# A helical minibinder against a bacterial 4Fe-4S binding protein

Target, a bacterial 4Fe-4S binding protein (possibly one domain of it): MSNCTLPPLDALSGPHAVAIVECPDCIACNPCSTVCKFGAITTASVEDIPVIDYEKCRGCGMCVQICPGLAIYMMRLSGDRAEITIPYEFLPFPAPGDTVDVLDREGRKLCKGTVLRTISREKSIGDTPTVTFEVDAAMAAEARDISFA

Starting binder, 74 residues: PILIRDLIFPIIIKIKKRFERKFKGLSEETLKILIITGLTQRIIRYIRHIAGKSLSKKEVKQIIKWAKEIIEEL

Computed backbone of the complex, before any changes:
Amino acid sequence: MSNCTLPPLDALSGPHAVAIVECPDCIACNPCSTVCKFGAITTASVEDIPVIDYEKCRGCGMCVQICPGLAIYMMRLSGDRAEITIPYEFLPFPAPGDTVDVLDREGRKLCKGTVLRTISREKSIGDTPTVTFEVDAAMAAEARDISFA
Amino acid sequence: PILIRDLIFPIIIKIKKRFERKFKGLSEETLKILIITGLTQRIIRYIRHIAGKSLSKKEVKQIIKWAKEIIEEL
């Protein structure tokens, strides 16, 4: 069972998304801290889970694109809506405007959502495509994947 | 089991080559850890995404073990 600790509301309610690190147990790496130009992601050692400084994060999403473990997401809250950026390597690749099923971390359907924007594999700095979708803010703690309806 | 390995093996080689190219300059040991991490997470995400069902802690540990074994054979 996963425990999700969301960033503080004020960090999530700003003008841009912030990174959320949900690294699995005990697999040490640091590409996310290395790629971050703003110094927002730090690790004390390669065995530590990265820590995000939300004051420094600019919402660029490079850490999502580079993470070898697909363990970093972006999130922004605006009113009753959440914008969530996920790594997404499945085909067919969604397009802006698509209505999708939004899934939890275990692949269970939560609700419908709308694709807002994407970064293709070709344009991703880590060759990991990303998808940003919109969903009801009440689902933000659990929403972590999408599938076509 | 031999058929499964034959089908999965080319995909694993492609992921390994991708990471070797992307993460140049890292030690051989560090690069191996990144490849195992990347392989493990993609297997887990595929199963969850396609099957729409929960994986137990035991199942996750078994997937990690398979990923390590496959990488050691390469």

The site consists largely of target loops. Ile27, Cys29, Pro31, Ile66, Pro68 and Leu70 offer nonpolar surface, while Glu89, Glu106, Asp127 and Asp145 offer negative charge. The binder meets them mainly with its first two helices and the loop after each.

Every structure and every effect of a sequence change described here comes from computational prediction, not measurement. Each step edits the best binder so far, the incumbent, and is compared with it.

## Step 1

The edits are Thr37 to Phe and Gln41 to Leu in helix 2, and Gly52 to Tyr in the following loop. Predicted affinity decreases sharply. Thr37 lies against the target's Ile27 and Gln41 against its Gly69, while Gly52 only skims its Glu106 to Arg108. The variant cannot be placed reliably, so its contacts are unknown and no single edit can be blamed. The starting design remains the incumbent.

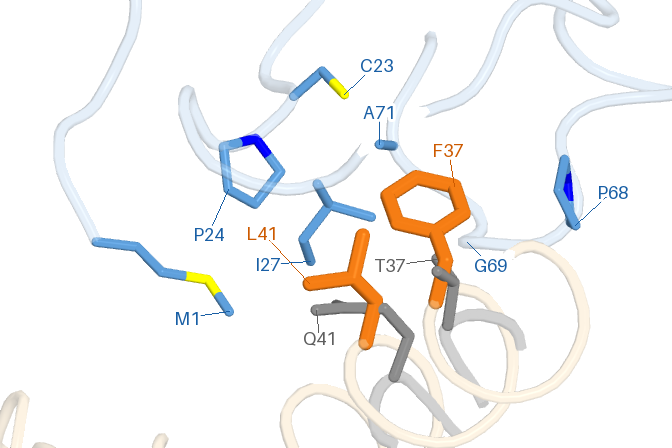
Thr37 to Phe and Gln41 to Leu near target Ile27 and Gly69, with old side chains gray, new ones orange and target residues blue. In every panel, a dashed line is a polar contact in that particular model; the description keeps to bonds found in a majority of the models.

## Step 2

With Leu34 to Phe and Arg48 to Lys, both in helix 2, the design ranks about the same. The phenyl ring keeps leucine's contacts with target Cys29 and Pro31 and reaches Pro68 too. Lysine preserves the salt bridge to target Glu106, suggesting that either positive side chain can serve there. Neither edit is kept.

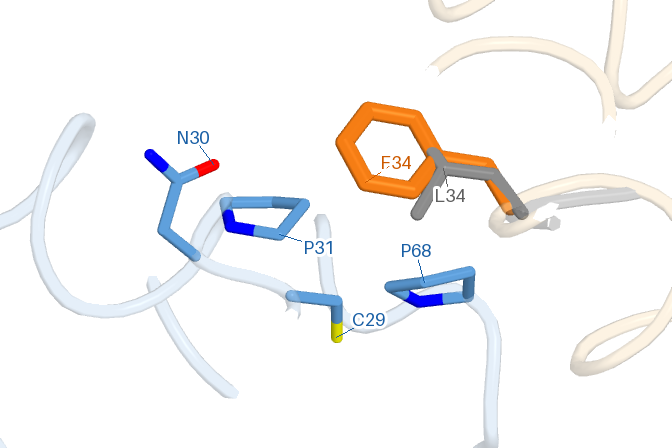
Leu34 to Phe beside target Cys29, Pro31 and Pro68.

## Step 3

Phe19 to Tyr in helix 1 accompanies Arg42 to Met and Tyr46 to Met in helix 2. The result is a large predicted loss, and the edits are dropped. In the incumbent, Phe19 touches target Pro68 and Tyr46 touches target Phe90. Arg42 forms a salt bridge with the target's Glu89 and a hydrogen bond to its Pro68 backbone. Methionine can replace neither bond, a plausible cost, though no dependable model of the complex emerges to confirm it.

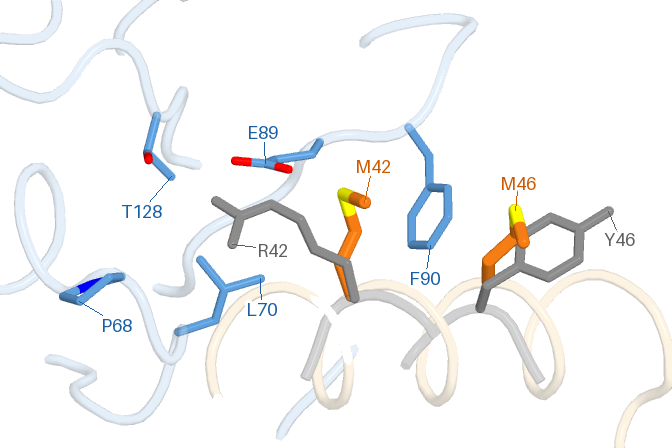
Arg42 to Met and Tyr46 to Met near target Pro68, Leu70, Glu89 and Phe90.

## Step 4

Arg21 to Leu in helix 1, Gly38 to Asp in helix 2 and Lys53 to Ser in the following loop rank far worse together and are discarded. Arg21 sits near the like charge of target Arg121, Gly38 grazes target Pro68, and Lys53 grazes target Glu106. The variant's placement is too uncertain to read. Aspartate may force a charged group against the nonpolar proline, but the other edits could also be responsible.

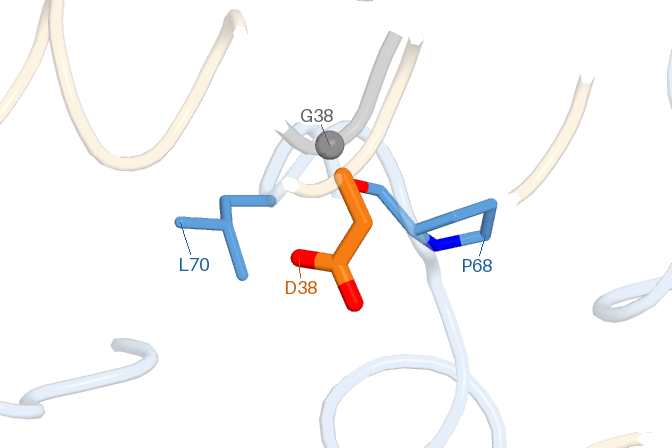
Gly38 to Asp beside target Pro68 and Leu70.

## Step 5

This step changes Phe23 to Met in the first loop, and Ile33 to Ala and Arg45 to Lys in helix 2. It is predicted to bind worse and is not retained. Met23 keeps target Pro31 but loses Ile66. Lys45 still lies along target Leu70, but trades a hydrogen bond to the Pro87 backbone for one to Tyr73. Ala33 gives up only a glancing contact with target Ala28, and binder Lys22 loses its bond to the target's Ile125 backbone. Thinner coverage around position 23 may contribute.

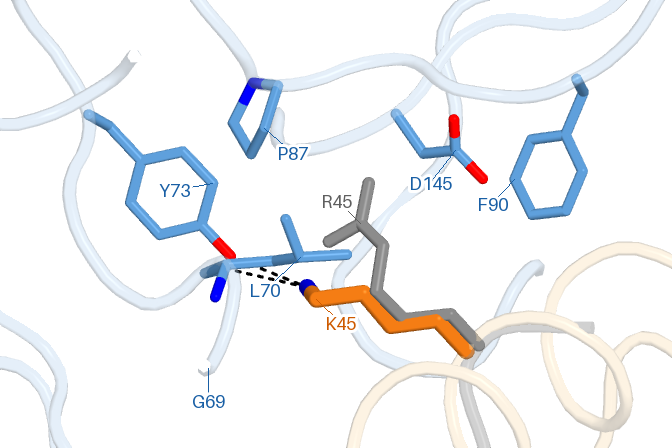
Arg45 to Lys among target Leu70, Tyr73 and Pro87.

## Step 6

Ser54 to Arg, in the loop after helix 2, increases predicted affinity. The serine only brushes target Glu106 and Arg108, and the arginine has no lasting target contact. Its binder neighbour Lys53, however, gains a salt bridge to the target's Asp101, contact with Leu103 and a hydrogen bond to Ser147, while binder Arg18 loses its bond to target Thr128. The benefit seems indirect, perhaps a repositioning of the loop. This design becomes the incumbent.

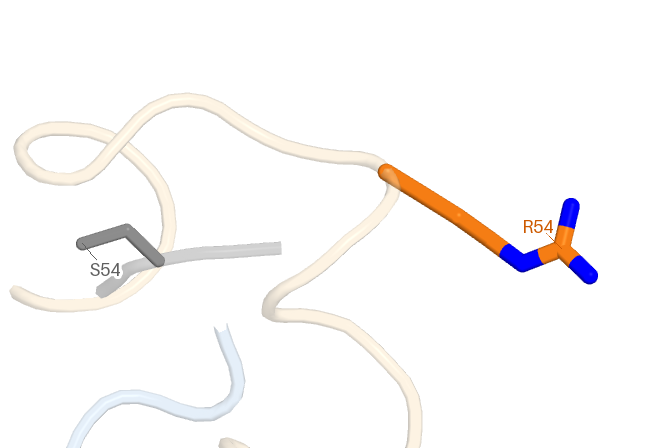
Ser54 to Arg, with the old binder superposed on the new pose and no target residue near enough to draw.

## Step 7

Ser56 to Trp, in the same loop, brings a steep predicted loss. Serine lies at the fringe of target Arg108, whereas tryptophan finds no stable partner. Binder Lys53 separates from target Asp101 and Leu103, and binder Arg42 no longer rests against target Glu89. The bulky ring may disturb the loop while offering nothing in return. Ser56 stays.

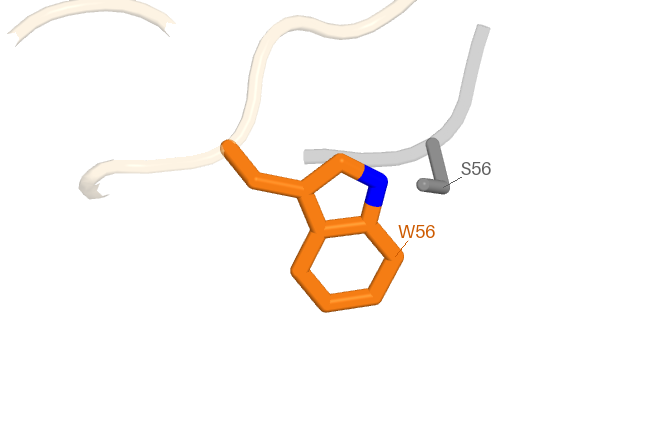
Ser56 to Trp, with the old binder overlaid on the new pose and no target residue in drawing range.

## Step 8

Lys22 to Val in helix 1, Phe23 to Tyr in the next loop and Leu34 to Phe in helix 2 give a design that ranks better. Val22 keeps contact with target Gly126 but gives up lysine's bonds to Ile125 and Asp127. Tyr23 retains target Pro31 and Pro68, adds Ile66, and hydrogen-bonds to the Ile66 backbone. Phe34 adds target Pro31 to Cys29 and Pro68.

Aromatic faces sit well against proline rings, and a tyrosine hydroxyl can pair with exposed backbone. That may explain the result, although no edit is isolated and Phe34 came with no net change in step 2. All three are carried forward.

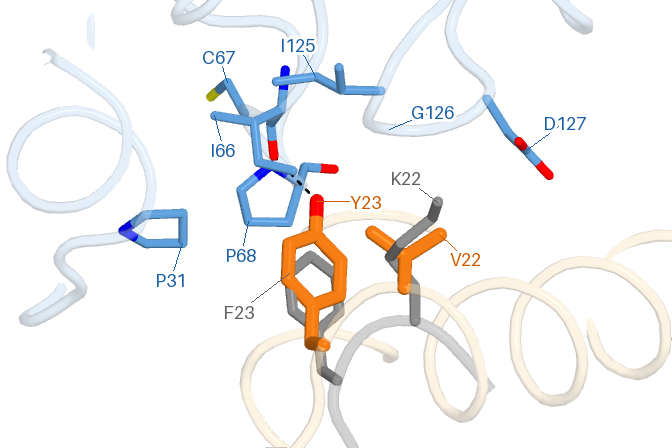
Phe23 to Tyr and Lys22 to Val beside target Pro31, Ile66, Pro68 and Gly126.

## Step 9

Ile4 to Val shortens a side chain early in helix 1, and predicted affinity decreases. Neither residue holds a contact with the target. Binder Lys53 loses its bonds to target Asp101 and Ser147, while binder Arg54 gains contact with target Glu106. Local contacts do not explain this result. The incumbent keeps Ile4.

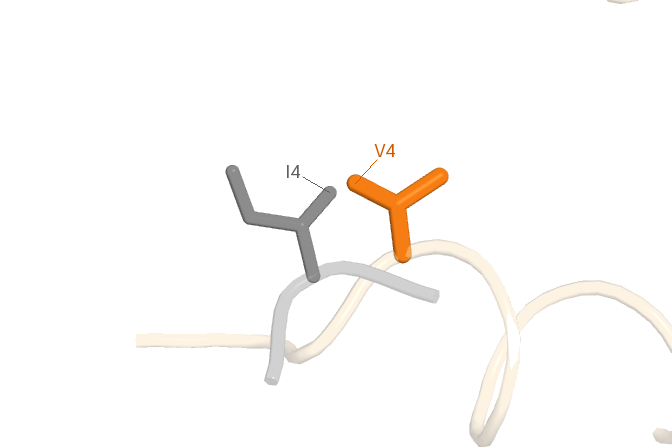
Ile4 to Val, with no target residue close enough to show.

## Step 10

Arg18 to His and Phe19 to Tyr, neighbours in helix 1, are predicted to bind much worse. His18 leaves the target's Glu89 and Asp127 for its Ile66, Ile125 and Gly126, and binder Lys14 takes over the acidic pair. Tyr19 now hydrogen-bonds to the target's Ile66 backbone, while binder Tyr23 loses that same bond. The two tyrosines may compete for one partner. Both edits are rejected.

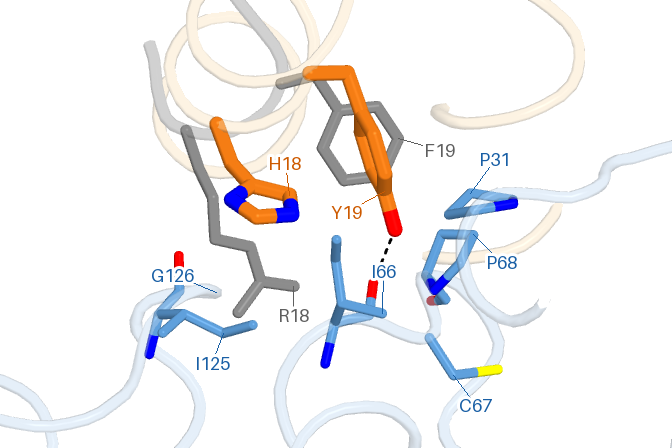
Arg18 to His and Phe19 to Tyr near target Pro31, Ile66, Pro68 and Gly126, with the old binder superposed on the new pose.

## Step 11

Helix 2 receives Gln41 to Arg, Arg45 to Glu and Arg48 to Met. A large predicted loss follows, and the incumbent stands. Arg41 adds target Leu70 to its contact with Gly69. Glu45, however, loses the target's Leu70 and Pro87 and puts negative charge near its Asp145. Met48 still touches target Glu106 but cannot form the salt bridge. A poorer charge match with this acidic surface is the likely reason.

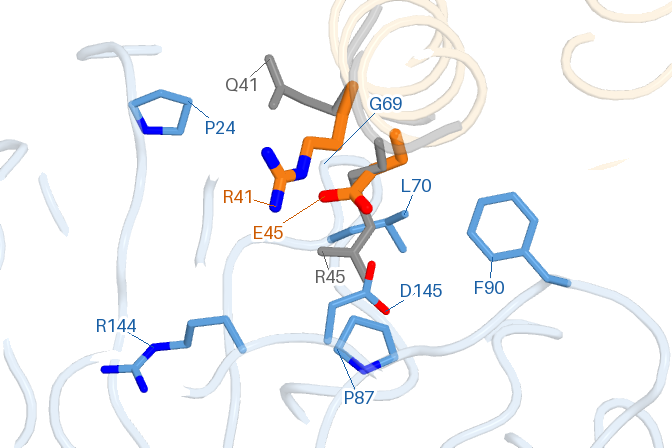
Arg45 to Glu and Gln41 to Arg near target Gly69, Leu70, Pro87 and Asp145.

## Step 12

Arg18 to Gln in helix 1 and Thr37 to Trp in helix 2 leave predicted affinity essentially unchanged. The binder shifts on the target. Gln18 hydrogen-bonds to target Gly126 and Thr128, leaving the Glu89 salt bridge to binder Lys14. Trp37 spreads from target Ile27 onto Cys23, Asp25 and Gly69, bonding to Asp25, while binder Tyr23 loses target Pro31 and its bond to Ile66. Gains and losses appear to cancel, and neither edit is adopted. Position 37 can evidently hold a large ring, so bulk there is an unconvincing explanation for step 1.

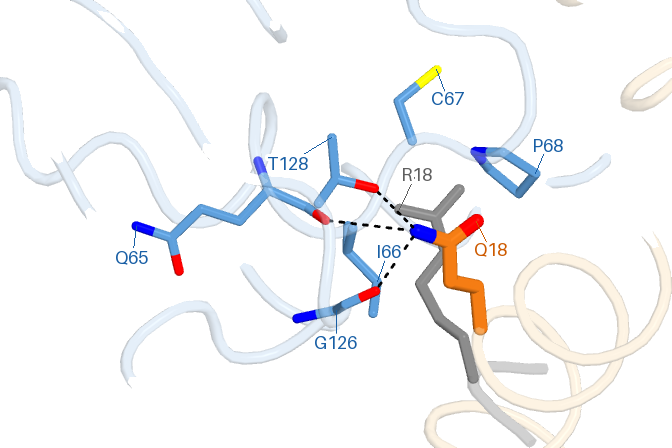
Arg18 to Gln near target Ile66, Pro68, Gly126 and Thr128, with the old binder overlaid on the new pose.

## Step 13

Thr37 to His in helix 2 and Ile64 to Arg in helix 3 produce a predicted gain. His37 keeps target Ile27 and extends to Pro24 and Gly69, while position 64 stays clear of the target before and after. Binder Arg54 comes against target Glu106, though also near the like-charged Arg108. Binder Lys53 loses its bonds to target Asp101 and Ser147, so these seem dispensable. Histidine's broader coverage is the most direct explanation, but Arg64 may contribute. Both enter the incumbent.

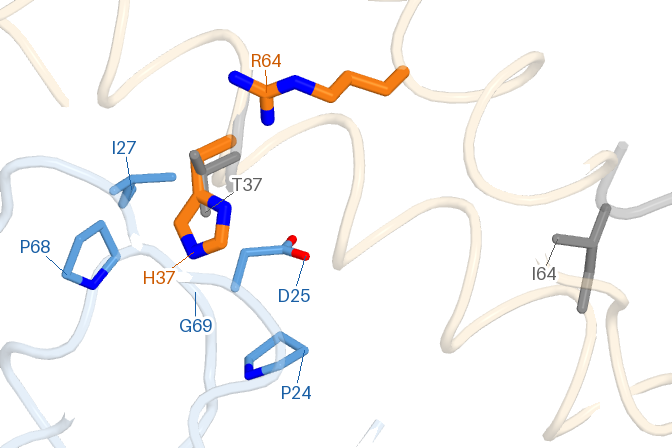
Thr37 to His against target Pro24, Ile27 and Gly69.

## Step 14

Leu3 to Ser in helix 1, Lys24 to Pro in the first loop and Thr30 to Met in helix 2 rank far worse. None of the original residues engages the target, and among the new ones only Met30 grazes it, at Ala28. Yet binder Val22 leaves target Gly126, Tyr23 leaves target Ile66, and Lys14 moves onto target Glu89 and Asp127. The edits may alter how the binder holds its first helix and loop. None is kept.

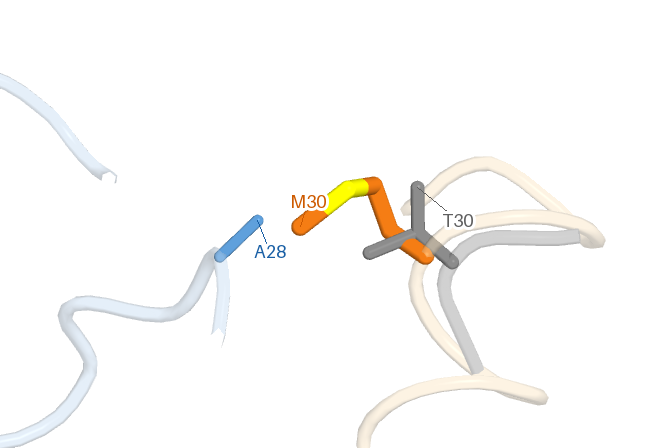
Thr30 to Met near target Ala28.

## Step 15

With Gln41 to Ala in helix 2 and Leu55 to Val in the following loop, predicted affinity decreases. Alanine still meets target Gly69, and the Val55 backbone hydrogen-bonds to target Glu106, which leucine only brushed. Binder His37 gains target Pro68, but Tyr46 loses target Phe90. That lost aromatic contact may matter, though it cannot be traced to either edit. The incumbent is unchanged.

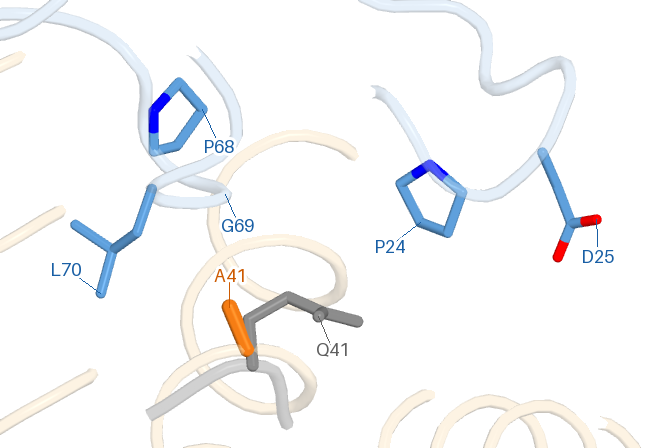
Gln41 to Ala near target Pro68, Gly69 and Leu70.

## Step 16

Thr30 to Met in helix 2 is paired with Lys68 to Arg in helix 3. The variant is predicted to bind far worse and is set aside. Neither position has a persistent target contact in either form. Binder Lys14 replaces Arg18 at target Glu89 and Asp127, and binder Val22 loses target Gly126. Helix 1 appears to be seated differently, for reasons the contacts do not reveal.

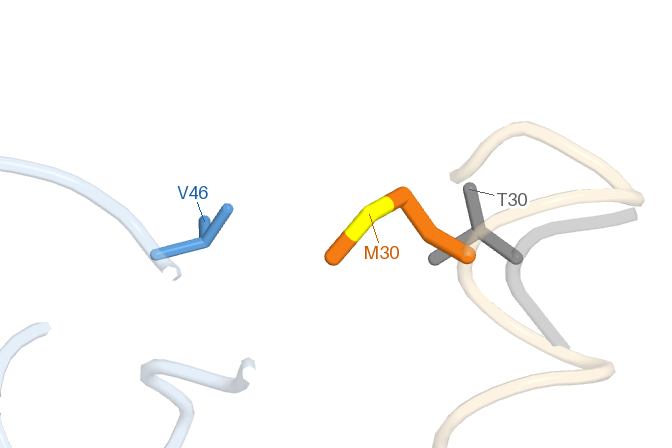
Thr30 to Met with target Val46.

## Step 17

Combining Thr30 to Met with Gln41 to Ala, both in helix 2, lowers predicted affinity greatly. Met30 only skims target Asn30, and Ala41 keeps target Gly69. As in step 14, binder Val22 and Tyr23 lose target Gly126 and Ile66 while Lys14 engages target Glu89 and Asp127. Met30 is common to three large predicted losses, which makes it suspect, although it is never tested alone. Both edits are dropped.

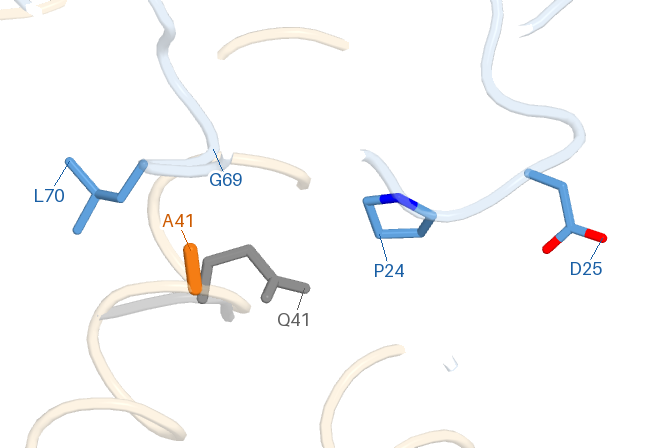
Gln41 to Ala beside target Pro24, Gly69 and Leu70.

## Step 18

Ile33 to Asn in helix 2 and Lys68 to Arg in helix 3 rank much worse. Both positions lack a sustained target contact before and after. Binder Arg18 nevertheless moves to the target's Ile125, giving up its Glu89 salt bridge and its contacts with Gly126 and Asp127. Asparagine is a poor helix former and might unsettle helix 2, but Arg68 also features in step 16, so the cause stays open. The incumbent is retained.

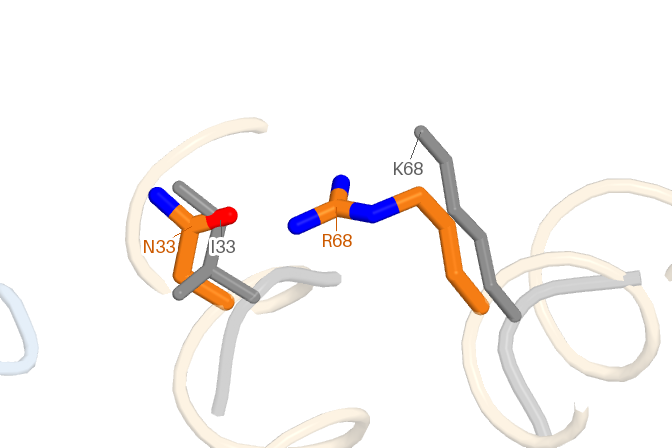
Ile33 to Asn and Lys68 to Arg, with no target residue near enough to draw.

## The resulting design

The best design is the one from step 13: PILIRDLIFPIIIKIKKRFERVYKGLSEETLKIFIIHGLTQRIIRYIRHIAGKRLSKKEVKQIRKWAKEIIEEL

It carries Lys22 to Val, Phe23 to Tyr, Leu34 to Phe, Thr37 to His, Ser54 to Arg and Ile64 to Arg. It ranks far better than the start, and its interface is predicted with confidence.

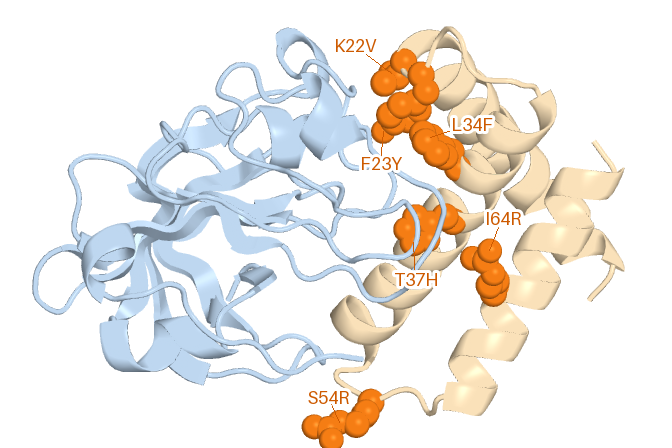
The final complex, target pale blue and binder pale orange, with side chains that differ from the start as orange spheres.

## What the target wants from a binder

The predictions favor rings over the target's proline-rich patch. Binder Phe19, Tyr23 and Phe34 surround target Pro68, the last two also cover Pro31, and the Tyr23 hydroxyl suits the Ile66 backbone. His37 spans target Pro24, Ile27 and Gly69. Beside these rings, valine suffices at binder position 22, against target Gly126.

Along the acidic surface, they favor positive charge and hydrogen-bond donors. Binder Arg42 and Arg18 pair with target Glu89, although Gln18 is tolerated in a shifted pose alongside Trp37. Arg45 bonds to target Tyr73 and the Pro87 backbone, and position 48 offers arginine or lysine to target Glu106. Binder Tyr46 and His49 cover target Phe90, with His49 also bonding to Asp145. Arg54 improves the prediction on its own, apparently indirectly.

The clearest edits to avoid are Trp56 and Val4, each a predicted loss alone. Evidence from combined edits also argues, less firmly, against negative charge at binder positions 38 and 45, methionine in place of Arg42 or Arg48, Tyr19, Met30, Arg68, and replacing Gln41 or Ile33. Distance from the target does not make an edit safe, since several of the largest predicted losses begin at positions that hardly meet it.